User: Which surface of the target, a DUF5666 domain-containing protein from an Acidobacteriaceae bacterium, does this antibody Fv cover?

Target: MKKFVFGSLMAVSLCSFAAFADQLTGYVSDAHCGSAHSSPSEANSKCIDKCLKGGSDPVLVSNGKVMKFDADSKDKAAALAGKNVTVDGTVDGDVIKVNTIEEAKESK

Starting Fv: VH: QVQLVQSGAEVKKPGSSVKVSCKASGYTFTDYFINWVRQAPGQGLEWMGEINPLYGSTYYNEKFKAKATITADKSTSTAYMELSSLRSEDTAVYYCARGEMGPPFGLDYWGQGTTVTVSS VL: DIQMTQSPSSLSASVGDRVTITCRASQDVDDFLNWYQQKPGKAPKLLIYYADTLQSGVPSRFSGSGSGTDFTFTISSLQPEDIATYFCQQSDTFPYTFGGGTKVEIK

In silico complex, binder last:
Amino acid sequence: MKKFVFGSLMAVSLCSFAAFADQLTGYVSDAHCGSAHSSPSEANSKCIDKCLKGGSDPVLVSNGKVMKFDADSKDKAAALAGKNVTVDGTVDGDVIKVNTIEEAKESK
Amino acid sequence: QVQLVQSGAEVKKPGSSVKVSCKASGYTFTDYFINWVRQAPGQGLEWMGEINPLYGSTYYNEKFKAKATITADKSTSTAYMELSSLRSEDTAVYYCARGEMGPPFGLDYWGQGTTVTVSS
Amino acid sequence: DIQMTQSPSSLSASVGDRVTITCRASQDVDDFLNWYQQKPGKAPKLLIYYADTLQSGVPSRFSGSGSGTDFTFTISSLQPEDIATYFCQQSDTFPYTFGGGTKVEIK
């Protein structure tokens, strides 16, 4: 990013500020269960934990859609499996690159 | 009533393949896993893998990962298992079974079984 | 893989007898232990899940207990229709694994 940013400064600026709605809220599930789990519960957490231990990737269920995490973001997301979260990051298609992710207090 | 109806018995030669179907009815197909379990003659039960029919996401028992391909068609509420490169030791009854997408993960409804016989 | 050791492999009992089958897991499976009944030529039928909870429509003479690694399945008063092979199965950890089965016969 930083070596040739000047030639694409407008693209970098547009990318950063075009993603002003880049704070996402959702539920951290796994790729096998998908949106079958969309809110915290003991039952949902046990299902997700089993699938993650089995090698399934974490996903975010947000507004009824399942979104993936990029390779660098997976460990951060998995640490919050089974929880509602707020994600600050960038989205490319259905893939999220996490800047920060933290558990959300039961939000409306 | 929840039902899983499997395709009929198959007699196959070594080296061929077979595709077993499992048609679900009486519930929302995409709300439950479909599992596959095999039982060789006179033997116990072996879990082969499961599929989430909504996404097509699969989890395989490593023992069967090179042998079996599990798929689902949510438009027809039908799961499939294809066995490739058949050998005589693949002779077994193959069951599909419905599993909840959460604890207790029990297999609450089973198909009637499909006998696959592999012989020269 | 978690190995499930089921005991005995077969048993013979009289109608009205109490029948006990044990299942031991090679690792802690918490309470994710299910019991199935399989009659000859038929698919297995789920009887008990969560180690001790009866599936809907299952007679109360069937029960289960245990957690962790040691589990027990009991038929309090054996009936003729209970002739079957019984399997335990852990659903805690992939791959799911079954016990070797216990064939129950009437004496």

Reply: It covers a loop around His32 and a helical stretch bearing Lys46, Cys47 and Lys50. Antibody residues are marked HC (heavy chain) or LC (light chain) and numbered sequentially along each chain; unmarked residues are the target's. Every structure and outcome here is computed rather than measured.

User: Would HC Y55E with LC F94Y be preferred over the starting design?

Reply: Yes, predicted binding improves, and this becomes the running best. HC Glu55 keeps tyrosine's contact with Gly34 and hydrogen bonds to Ser35, while LC Tyr94 still rests against Lys50 and Cys51. HC Phe33 gains contact with Cys47, and HC Met101 loses Ala36. Neither mutation can be credited alone.

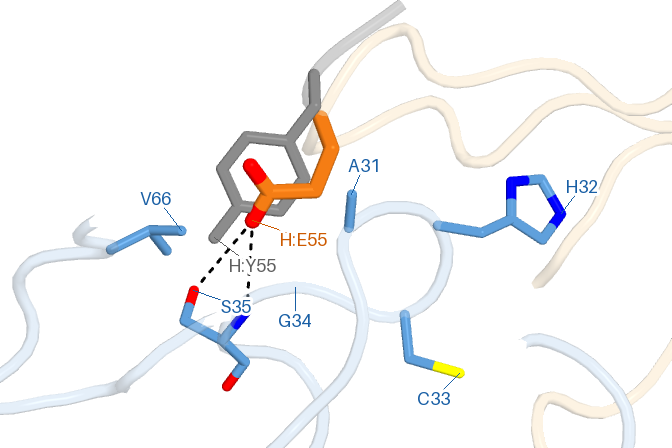
HC Y55E beside Gly34 and Ser35, with the old side chain gray, the new one orange and target residues blue. Each close-up shows one of several predicted models, with close polar atoms joined by dashes; some don't hold up in repeat predictions, and the text doesn't count them.

User: True or false: HC E50H would cost some binding.

Reply: True, the predicted loss is large. HC Glu50 hydrogen-bonds to His32, and with histidine there is no reliable pose. The target's imidazole probably favours a carboxylate partner.

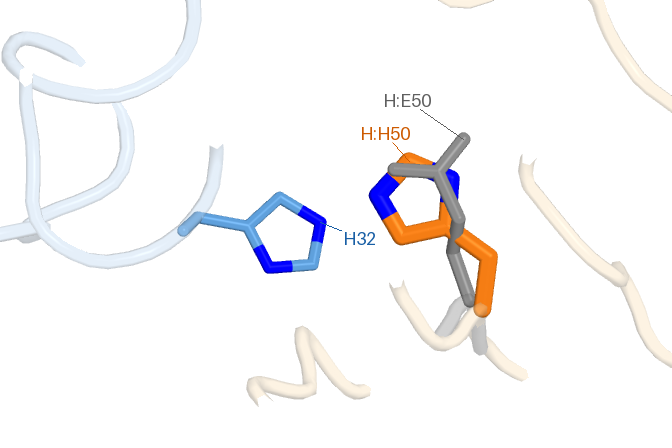
HC E50H near His32, laid onto the earlier design's pose.

User: Characterise the effect of HC S57T.

Reply: Neutral: predicted binding is about the same. Threonine retains a hydroxyl and, like serine, hydrogen-bonds to His32 and lies against it. Serine stays.

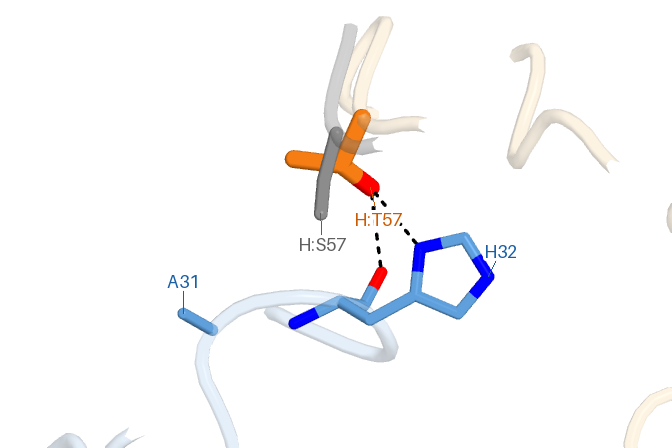
HC S57T beside Ala31 and His32.

User: Does HC F33T with LC Y96K compromise binding?

Reply: Yes, severely, in the prediction. HC Phe33 touches His32 and Cys47, and LC Tyr96 packs against and hydrogen-bonds to Lys50. The variant has no dependable pose. Losing an aromatic ring or placing a positive charge beside Lys50 could each be responsible.

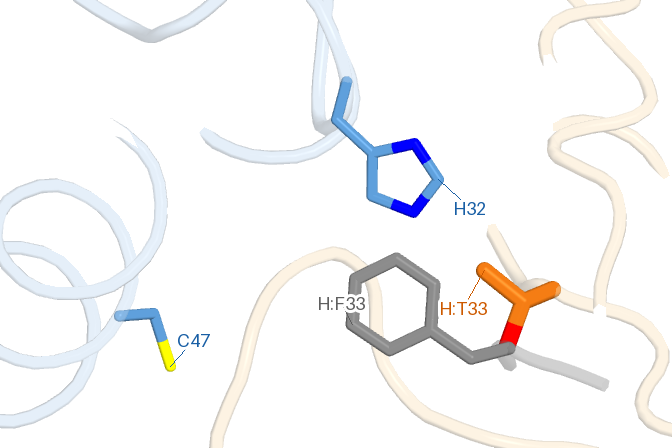
HC F33T with His32 and Cys47.

User: Would HC S57Y with HC M101I be preferred over the running best?

Reply: No, neither is predicted to bind better. HC Tyr57 trades serine's hydrogen bonds for packing against Ala31, His32 and Ser56. HC Ile101 touches Cys33 and Ala36 but lacks methionine's backbone bond to His37, and HC Phe33 loses Cys47. New packing may offset the losses. Neither mutation is kept.

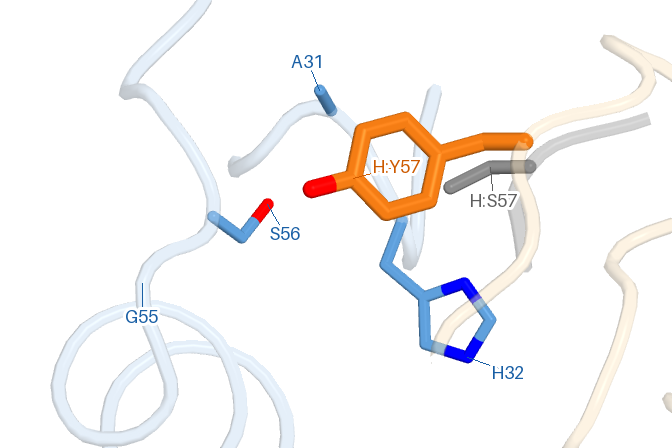
HC S57Y among Ala31, His32, Gly55 and Ser56.

User: True or false: HC E50Y would weaken binding.

Reply: True, predicted binding falls sharply, with no trustworthy pose. Tyrosine, like histidine, replaces the carboxylate that bonds to His32 with a bulky ring, so either charge or fit may matter.

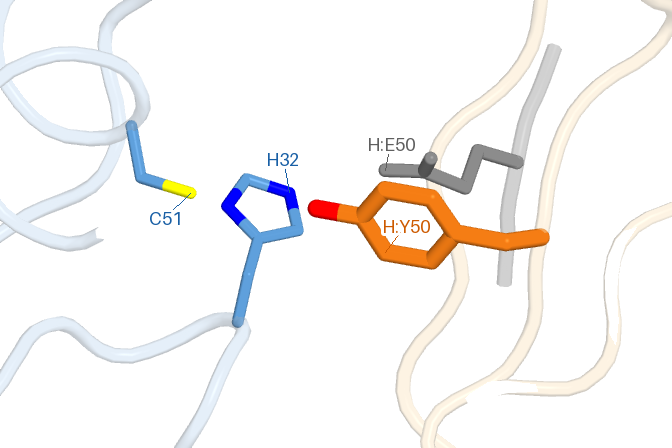
HC E50Y with His32 and Cys51.

User: What is the effect of HC I51A with LC F32Y?

Reply: Favourable: predicted binding improves, and both carry forward. HC position 51 only grazes His32 before and after, and LC Tyr32 lies against Lys46 as phenylalanine does. HC Leu54 gains contact with Ala36, while HC Ser57 rearranges its bonds to His32 and stops packing there. These shifts don't single out either mutation.

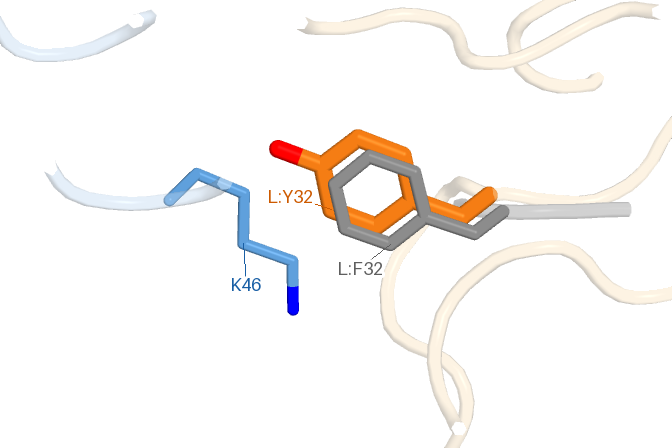
LC F32Y beside Lys46.

User: Does HC N52L with HC F105L compromise binding?

Reply: Yes, it is predicted to be far worse and has no convincing pose. HC Asn52 hydrogen-bonds to the backbone of His32 and Cys33, which leucine's side chain cannot do. HC Phe105 spans Lys46, Cys47 and Lys50, where leucine offers less surface. Either loss could matter.

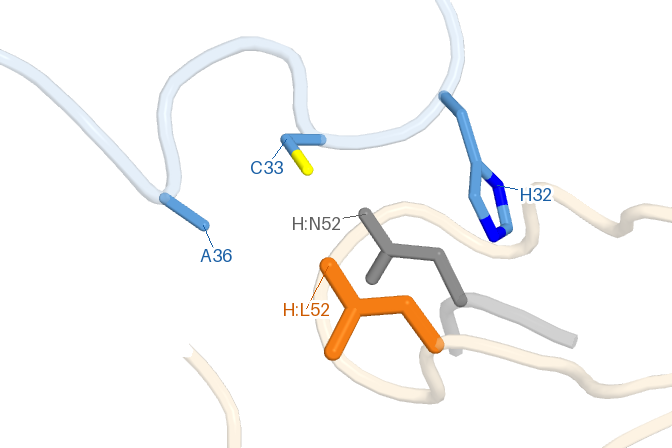
HC N52L near His32, Cys33 and Ala36.

User: Would HC Y59T be preferred over the running best?

Reply: Yes, it is expected to bind better and is kept. Tyrosine touches His32 and Gly54 and hydrogen-bonds to the Gly54 backbone; threonine keeps only the His32 contact. The contacts don't explain the gain, though a smaller side chain may let the surfaces settle more comfortably.

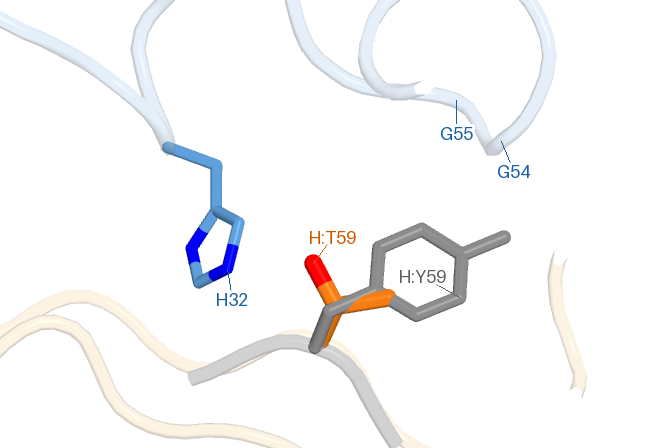
HC Y59T with His32, Gly54 and Gly55.

User: True or false: HC S57T with LC Y94D would cost binding.

Reply: True, the computed loss is large, and no reliable pose emerges. HC Ser57 bonds to His32, while LC Tyr94 covers Lys50 and Cys51. Since HC S57T is tolerated in an earlier design, suspicion falls on losing the LC ring, but that mutation is not isolated.

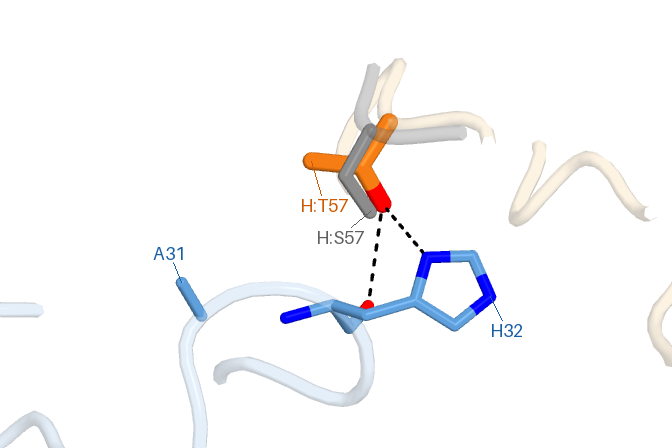
HC S57T next to Ala31 and His32.

User: Characterise the effect of HC M101G.

Reply: Strongly unfavourable: predicted binding suffers and the pose is uncertain. HC Met101 bonds to His37 through its backbone, which glycine also has. Added flexibility or lost hydrophobic bulk may therefore unsettle this CDR-H3 loop.

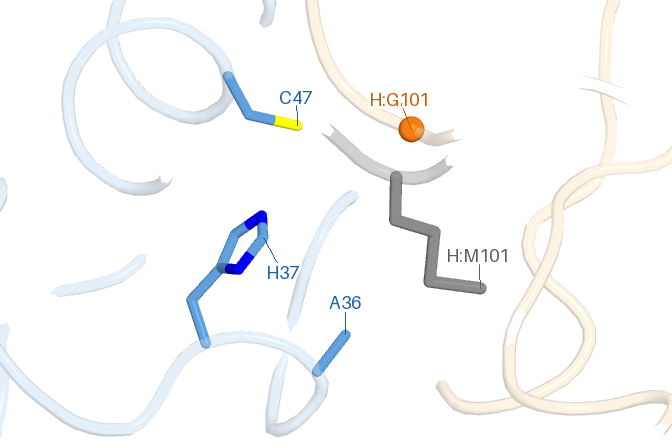
HC M101G near Ala36, His37 and Cys47, laid onto the earlier design's pose.

User: Does HC T58S with HC M101Q compromise binding?

Reply: Yes, heavily, by prediction. Yet HC position 58 still just brushes His32, and HC Gln101 keeps the backbone bond to His37, so the contacts don't explain it. A hydrophobic preference at HC 101 would fit the glycine, glutamine and isoleucine designs, though only glycine appears alone.

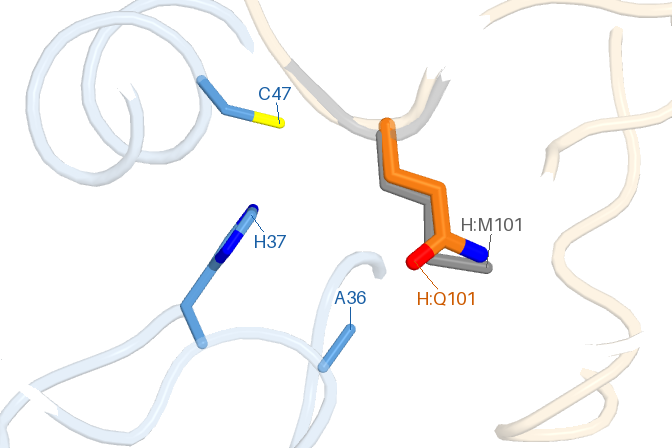
HC M101Q near Ala36, His37 and Cys47.

User: Would LC D92N be preferred over the running best?

Reply: No, the two are predicted to bind about equally. Aspartate forms a salt bridge with Lys46, whereas asparagine only skims Lys46 and Lys50. The bridge seems dispensable, but aspartate stays.

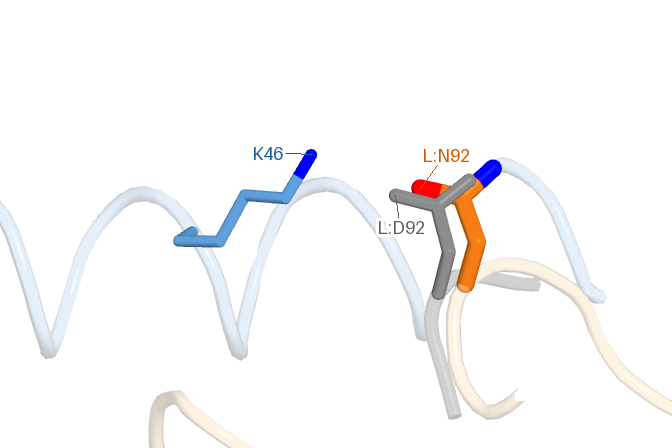
LC D92N beside Lys46.

User: True or false: LC Y96D would give up some binding.

Reply: False, it gains predicted binding and becomes the running best. Tyrosine's packing and hydrogen bond with Lys50 give way to a salt bridge, and the LC Ser91 backbone also bonds to Lys50. Complementary charge is the likely benefit, consistent with the poor showing of the design containing LC Y96K.

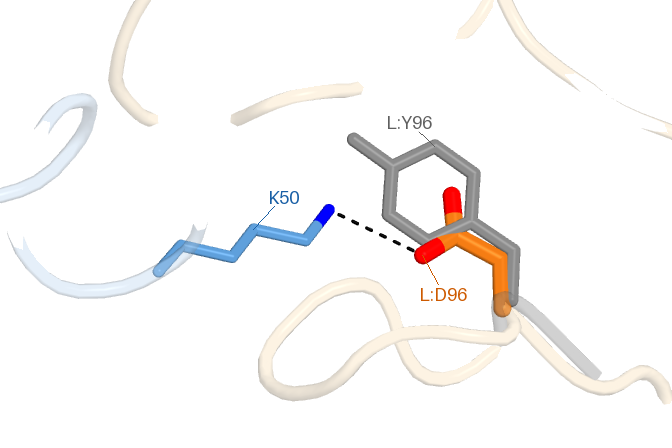
LC Y96D beside Lys50.

User: What is the effect of LC Y32W?

Reply: Unfavourable: predicted binding drops, so tyrosine stays. Tryptophan still lies against Lys46, but HC Met101 loses its backbone bond to His37. The larger ring may nudge the antibody out of position.

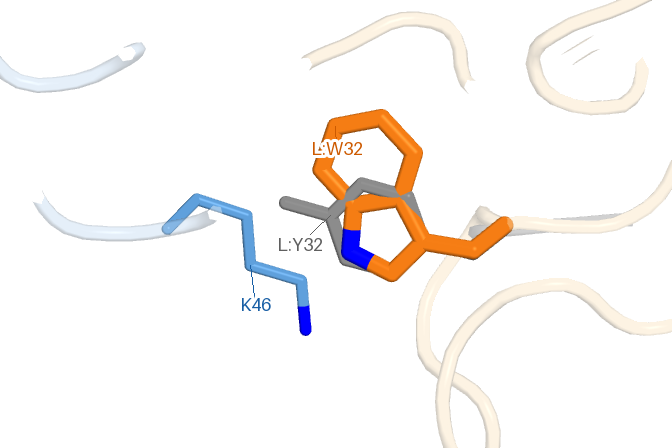
LC Y32W against Lys46.

User: Does LC D92N compromise binding now that LC Asp96 is present?

Reply: No, it matches the running best in the prediction. This time asparagine replaces the Lys46 salt bridge with a hydrogen bond, again suggesting that charge is optional here. The mutation is not kept.

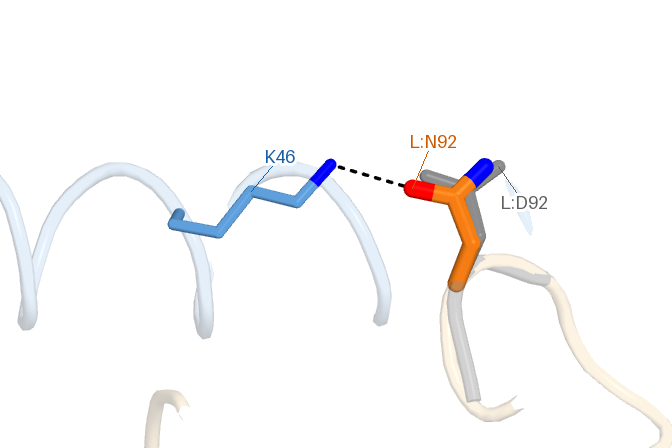
LC D92N with Lys46.

User: Would LC Q55E be preferred over the running best?

Reply: No, predicted binding is about the same. Neither glutamine nor glutamate at this CDR-L2 position makes lasting contact with the target, so the added charge apparently finds no partner. Glutamine stays.

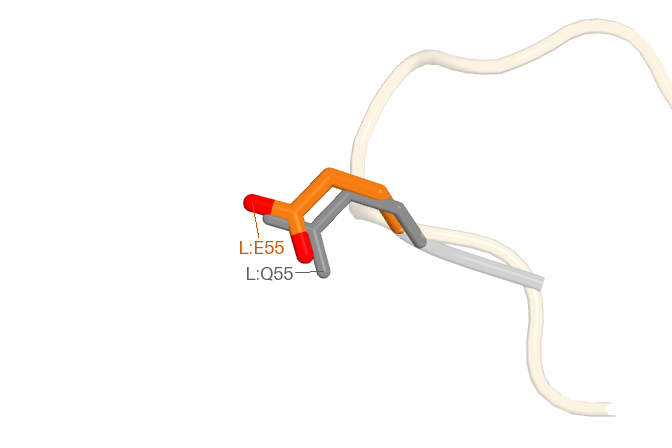
LC Q55E, with no target residue close enough to draw.

User: Which design is best overall, and what does this target want?

Reply: The best carries HC I51A, Y55E and Y59T with LC F32Y, Y94 in place of phenylalanine (F94Y) and Y96D. It is predicted to bind far better than the start, with moderate confidence in the modelled interface.

Final Fv: VH: QVQLVQSGAEVKKPGSSVKVSCKASGYTFTDYFINWVRQAPGQGLEWMGEANPLEGSTTYNEKFKAKATITADKSTSTAYMELSSLRSEDTAVYYCARGEMGPPFGLDYWGQGTTVTVSS VL: DIQMTQSPSSLSASVGDRVTITCRASQDVDDYLNWYQQKPGKAPKLLIYYADTLQSGVPSRFSGSGSGTDFTFTISSLQPEDIATYFCQQSDTYPDTFGGGTKVEIK

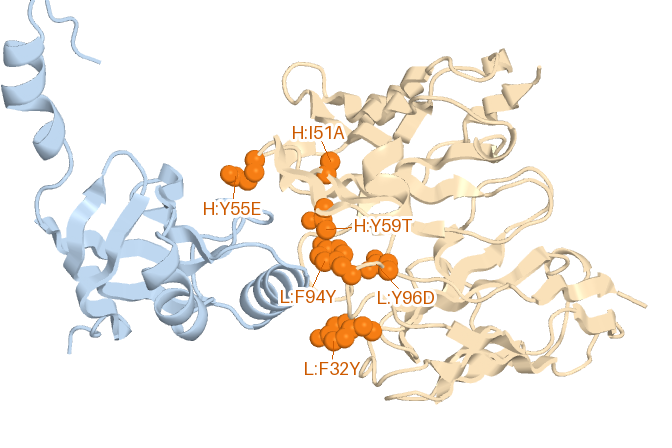
The whole final complex, with the target pale blue, the antibody pale orange and side chains that differ from the start as orange spheres.

Along the target's loop, the predictions favour glutamate at HC 50 facing His32 and the compact threonine over tyrosine at HC 59. HC 57 tolerates some variety, and HC 101 appears to want a hydrophobic side chain. On the helix, they favour aspartate at LC 96 to pair with Lys50 and a phenylalanine-sized ring at LC 32 against Lys46, while LC 92 accepts aspartate or asparagine.

With evidence only from paired mutations, they also favour keeping HC Asn52 for its bonds to the target's backbone, and aromatic rings at HC 33, HC 105 and LC 94. They argue against histidine or tyrosine at HC 50, glycine at HC 101, tryptophan at LC 32 and, more tentatively, glutamine at HC 101 or a positive charge facing Lys50.